User: The target is SsaH, a type III secretion system protein from Burkholderiaceae: MSAVLQQEIKRLLVEAAIAAPNYGLTMPAQGLLNALPALGLDRETKALTTAMIRFGLKKPRSALNALKGIDNEDARVLRQTIVEYLEEMERKRRAWMG

The starting minibinder is: SIEKEIVEIAREILPGTLELIKNAKPTPKGRKIKRLAKEINTEAAKILLKLHLGADPEELYKKAKELLTIYNKVKKAA

Predicted starting complex, target first:
Amino acid sequence: MSAVLQQEIKRLLVEAAIAAPNYGLTMPAQGLLNALPALGLDRETKALTTAMIRFGLKKPRSALNALKGIDNEDARVLRQTIVEYLEEMERKRRAWMG
Amino acid sequence: SIEKEIVEIAREILPGTLELIKNAKPTPKGRKIKRLAKEINTEAAKILLKLHLGADPEELYKKAKELLTIYNKVKKAA
Repeated sequence: MSAVLQQEIKRLLVEAAIAAPNYGLTMPAQGLLNALPALGLDRETKALTTAMIRFGLKKPRSALNALKGIDNEDARVLRQTIVEYLEEMERKRRAWMG
Repeated sequence: SIEKEIVEIAREILPGTLELIKNAKPTPKGRKIKRLAKEINTEAAKILLKLHLGADPEELYKKAKELLTIYNKVKKAA
């Protein structure tokens, strides 16, 4: 299978995992998480996929933890997205308590 | 290739099922369509994951074609 097609599959899976929370699709996210140990993914792909699933399952801090030591562009973008989400949640939490 | 055809099917189904979920009416029929669309989305994602991991493309293609048939029926009913 060509490298171009493999990248396309990865992109589609990432997009599906990121969209899942907005549409109540917990089963695809959990199913992928459960399947990860059997998948034989390289370290960086496994970490990125794990982080995306955890973020979709509303576990942003666990998602950041999965990205520790991963230094590629996809991880940088996802890390920034999660950090921005956490900062927004903190602003909302403080407003609620105020 | 067979792999490319599987990916093209998933490329249609994944966003299409999200649109079905988004647009589902608050009626018993709409709730059924939403439930089916979630299941179809899940199965398409599983097929792509298995393809990425090197599962048999012939078997995955059969599953993808069956799923596309189900998707088209649900889309028509929506």

Where do they meet?

Expert: Two binder helices cover a mostly helical, hydrophobic target surface including Ile9, Leu12, Leu13, Tyr23 and Leu25, with charged Glu8 alongside. All structures and effects on binding here are computed estimates, untested by experiment.

User: What does Leu14Met + Ile21Tyr do to the binder?

Expert: Predicted binding is reduced. On the first helix, Leu14 originally touches target Ala16, and Ile21 meets target Tyr23 and Leu25. The variant has no reliable pose, so neither mutation can be singled out.

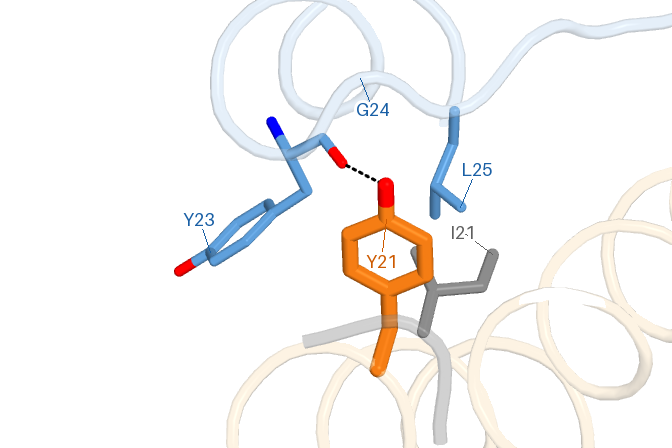
Ile21Tyr near target Tyr23 and Leu25, with the old side chain gray, the new one orange and target residues blue. Throughout, dashed lines are the polar contacts of just the one model drawn; only those that persist from model to model count as bonds in the text.

User: And Lys22Arg?

Expert: Predicted binding is essentially unchanged. Lysine rests against target Tyr23, whereas arginine only grazes it, and binder Ile21 and Leu49 lose some packing. The starting sequence remains the working design.

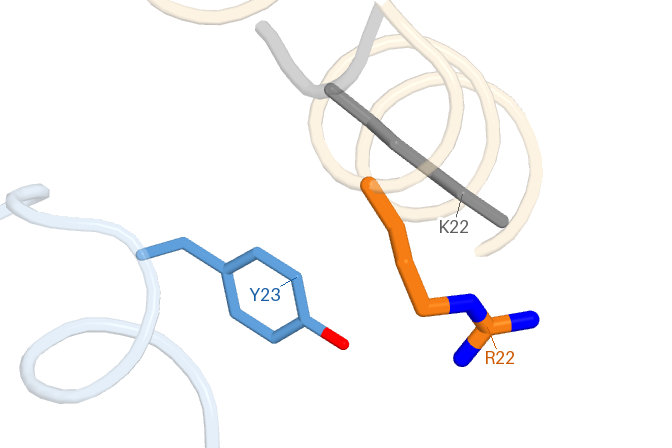
Lys22Arg beside target Tyr23.

User: What about Ile21Ser + Leu53Ile?

Expert: The modelled interface deteriorates. Serine removes much of the hydrophobic surface facing target Tyr23 and Leu25, while isoleucine reshapes a second-helix contact with target Leu39 and Leu41. Either could matter, and the design's placement is uncertain.

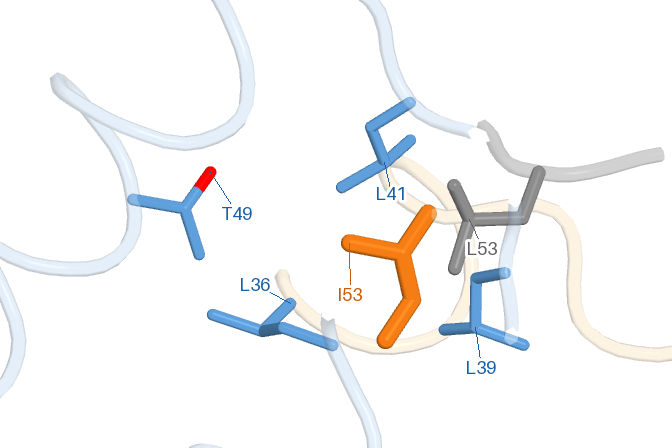
Leu53Ile near target Leu39 and Leu41.

User: How does Val7Ile + Leu49Val fare?

Expert: It gives a predicted loss. Val7 sits against target Leu5 and Ile9, and Leu49 reaches target Leu13, Leu32 and Leu39. Enlarging one and shortening the other may spoil the fit, but no dependable pose emerges to show how.

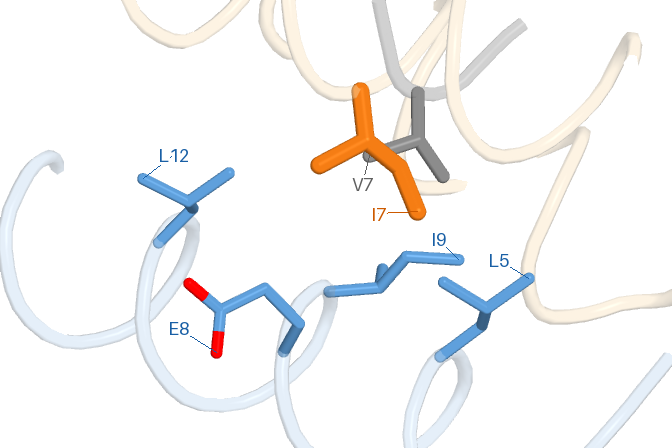
Val7Ile near target Leu5 and Ile9.

User: What happens with Arg11Leu?

Expert: The modelled interaction gets weaker. Binder Arg11 forms a salt bridge with target Glu8, which uncharged leucine cannot supply. That may be why this design finds no convincing placement.

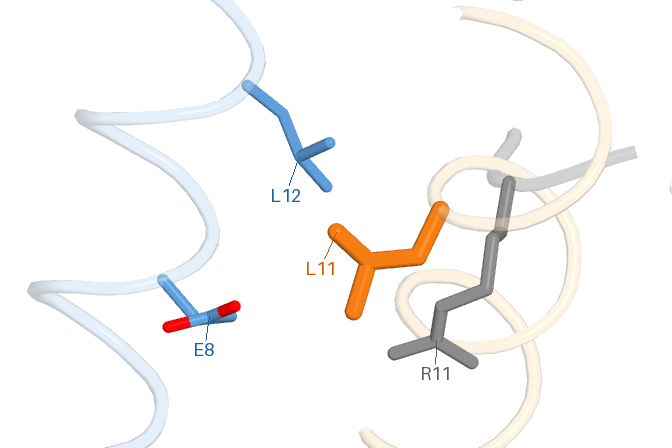
Arg11Leu beside target Glu8 and Leu12.

User: And Leu49Trp + Leu51Phe?

Expert: Predicted binding falls. Leu49 lies against target Leu13, Leu32 and Leu39, and Leu51 against target Met1 and Ile9. One or both rings may be too bulky, though the new pose is unresolved. The working design is still the original.

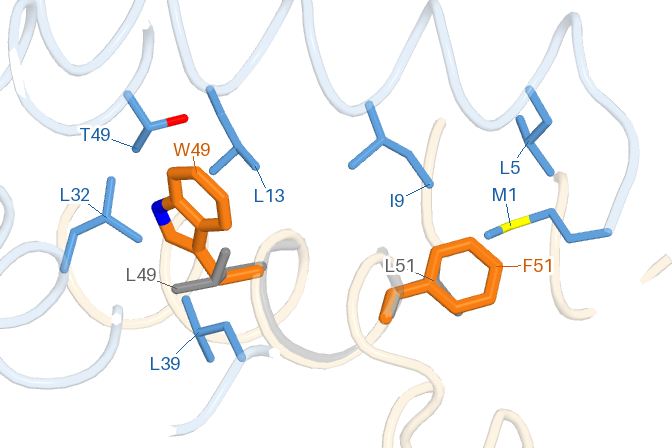
Leu49Trp + Leu51Phe overlaid on the earlier pose, near target Ile9, Leu13 and Leu39.

User: What does His52Phe do?

Expert: The modelled interface improves. On the second helix, histidine touches only target Ile9, while phenylalanine also reaches Lys10 and Leu39. A nonpolar ring plausibly suits these aliphatic surfaces, including the lysine's carbon chain. Binder Leu49 trades target Leu32 and Leu39 for Ala35, and binder Ile21 loses target Leu25. Phe52 joins the working design.

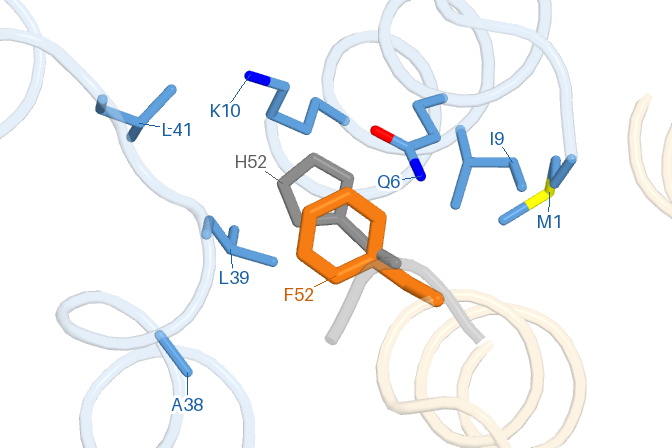
His52Phe among target Ile9, Lys10 and Leu39.

User: How about Arg11Lys + Glu43Lys?

Expert: This is a large predicted gain, and both mutations carry forward. Like arginine, Lys11 pairs with target Glu8 and touches Leu12, while neither residue at binder position 43 makes a lasting target contact. Binder Leu14 loses target Ala16, and binder Glu8 approaches the like-charged target Glu8. These contacts don't explain the gain, and neither mutation can take sole credit.

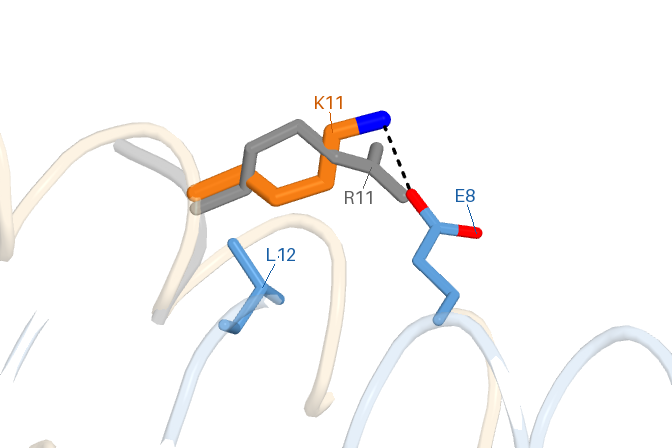
Arg11Lys beside target Glu8 and Leu12.

User: And Lys50Leu?

Expert: Predicted binding stays about level. Neither side chain steadily engages the target from this second-helix position, so the working design keeps Lys50.

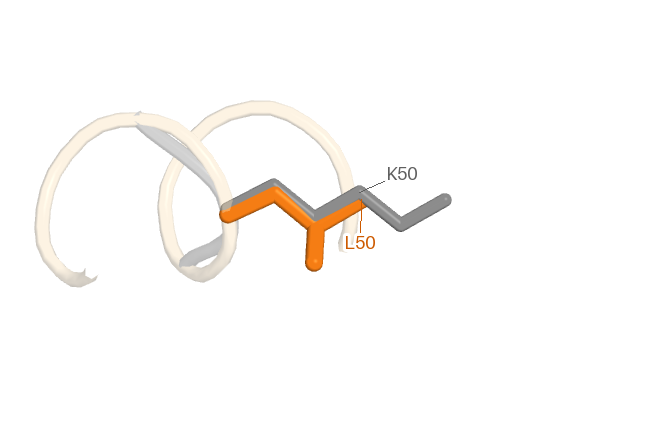
Lys50Leu, with no target residue close enough to draw.

User: What comes of Leu48Phe?

Expert: The modelled interface deteriorates sharply. Leu48 nestles against target Ile9, Leu12 and Leu13, whereas the phenylalanine design cannot be placed reliably. Both residues are hydrophobic, so size or shape is the likely problem.

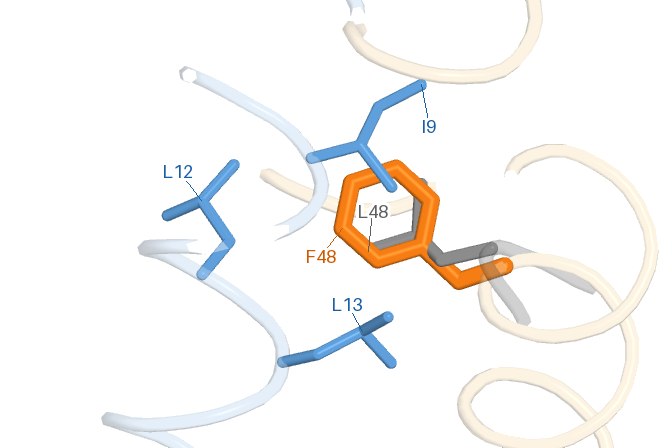
Leu48Phe among target Ile9, Leu12 and Leu13.

User: What about Ile21Tyr on its own?

Expert: It brings a large predicted loss. Ile21 touches target Tyr23 in the working design, and tyrosine leaves the pose uncertain. Its bulky, polar-tipped ring may not fit where a compact aliphatic group does.

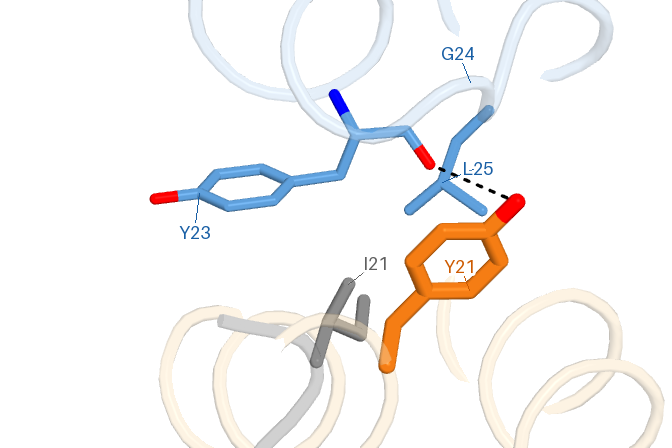
Ile21Tyr near target Tyr23, Gly24 and Leu25.

User: And Leu53Glu?

Expert: Predicted binding is reduced. By now Leu53 only brushes target Ala38. Glutamate makes no persistent contact, and binder Phe52 loses a contact it has with target Gln6, so the charge may unsettle neighboring packing.

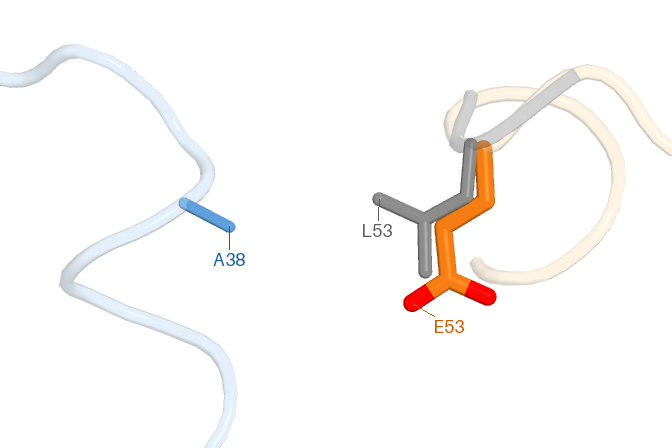
Leu53Glu near target Ala38.

User: What does Lys11Glu do?

Expert: The modelled interaction gets much weaker. Glutamate still touches target Leu12 and forms a new salt bridge with target Arg11, but it puts a negative charge beside target Glu8, the lysine's former partner. Together with Arg11Leu, this suggests the position needs a positive charge.

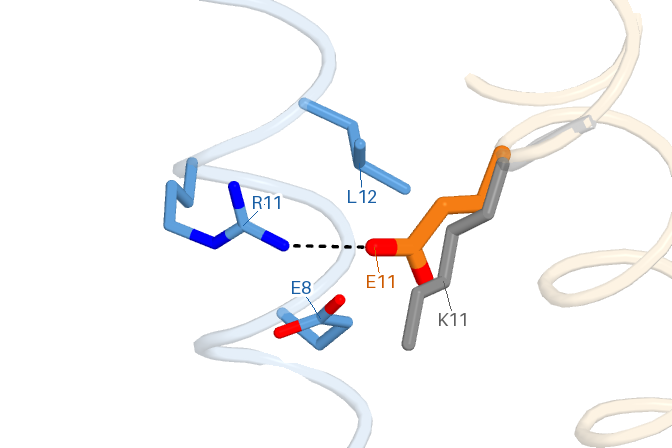
Lys11Glu near target Glu8, Arg11 and Leu12.

User: How does Lys22Val + Leu51Tyr turn out?

Expert: Predicted binding drops steeply. Beforehand, Lys22 skims target Tyr23 and Leu51 rests on target Ile9. Tyrosine could crowd that second contact, but without a trustworthy pose or separate mutations, the cause stays open.

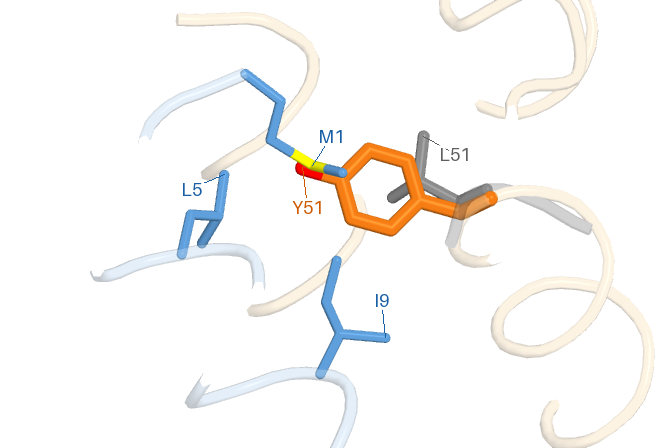
Leu51Tyr overlaid on the earlier pose, near target Met1, Leu5 and Ile9.

User: And Ile21Gly + Phe52Leu?

Expert: The result is a large predicted loss. The binder shifts, and Gly21 gives up the contact with target Tyr23. Leu52 keeps target Gln6, Ile9 and Lys10 but misses Leu39. Glycine may also destabilize the helix, though the two mutations' effects cannot be separated.

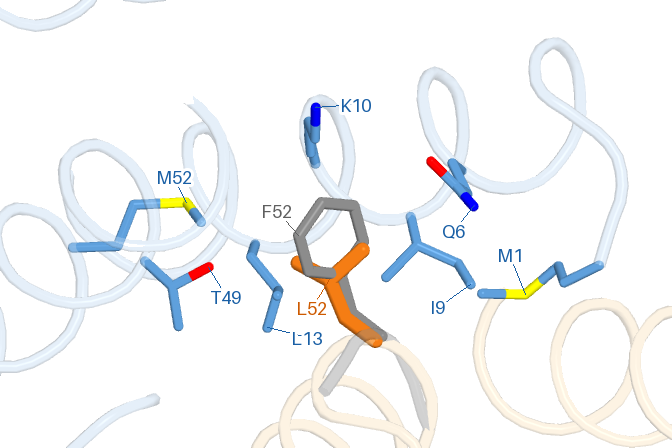
Phe52Leu near target Gln6, Ile9 and Lys10, with the old binder overlaid on the new pose.

User: What happens with Leu18Ala?

Expert: The modelled interface deteriorates greatly. Both residues touch target Tyr23, but alanine's methyl group presumably covers much less of the ring. Binder Phe52 also loses target Gln6. The working design keeps Leu18.

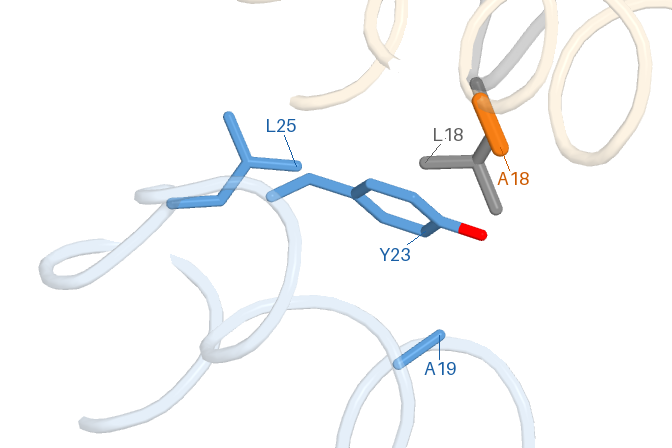
Leu18Ala near target Ala19, Tyr23 and Leu25.

User: What about Asn41Trp?

Expert: The modelled interaction gets much stronger. On the second helix, asparagine touches only target Leu25, while tryptophan spans Ala16, Ala20, Leu25 and Pro28. The small alanines probably leave room for its broad ring to bury nonpolar surface. Although binder Val7 loses a contact with target Glu8, Trp41 enters the working design.

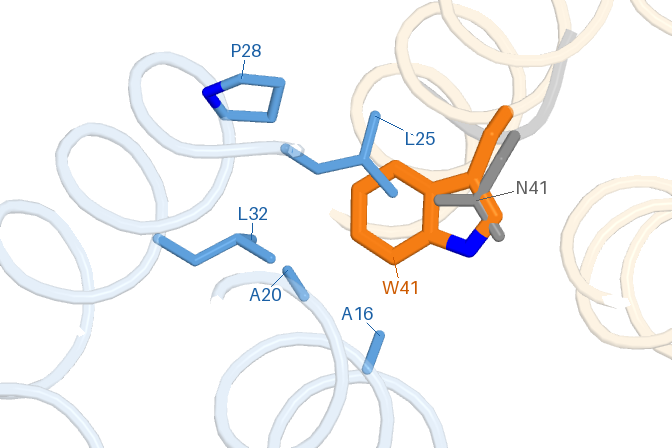
Asn41Trp among target Ala16, Ala20, Leu25 and Pro28.

User: Which design is best overall?

Expert: The one carrying Arg11Lys + Asn41Trp + Glu43Lys + His52Phe, with a confidently modelled interface and a large predicted gain over the start: SIEKEIVEIAKEILPGTLELIKNAKPTPKGRKIKRLAKEIWTKAAKILLKLFLGADPEELYKKAKELLTIYNKVKKAA

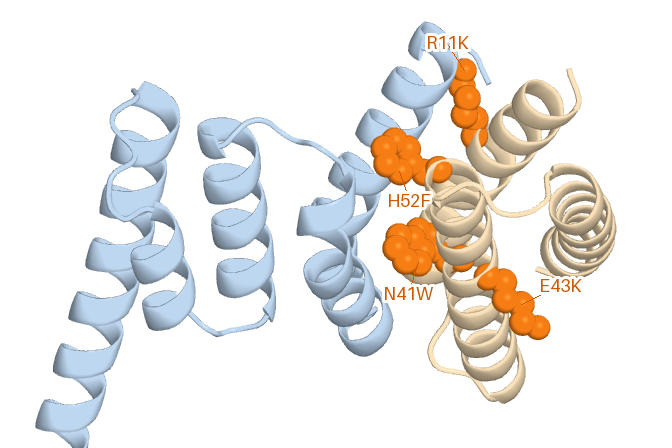
The final complex, with the target pale blue, the binder pale orange and side chains that differ from the start as orange spheres.

User: What does this target want from a binder?

Expert: The predictions favor broad hydrophobic coverage, with rings in particular places: binder Trp41 over target Ala16, Ala20, Leu25 and Pro28, and binder Phe52 against target Gln6, Ile9, Lys10 and Leu39. They favor aliphatic side chains at binder Leu48, facing target Ile9, Leu12 and Leu13, and at binder Leu18 and Ile21, facing target Tyr23. Binder position 11 does best with a positive charge opposite target Glu8, although lysine's advantage over arginine appears only alongside Glu43Lys.

They disfavor aromatic replacements at binder positions 21 and 48, trimming Leu18, removing or reversing the charge at 11, and glutamate at 53. Binder Val7, Leu49 and Leu51 add further packing and seem worth keeping, but the predicted losses there come only from paired mutations.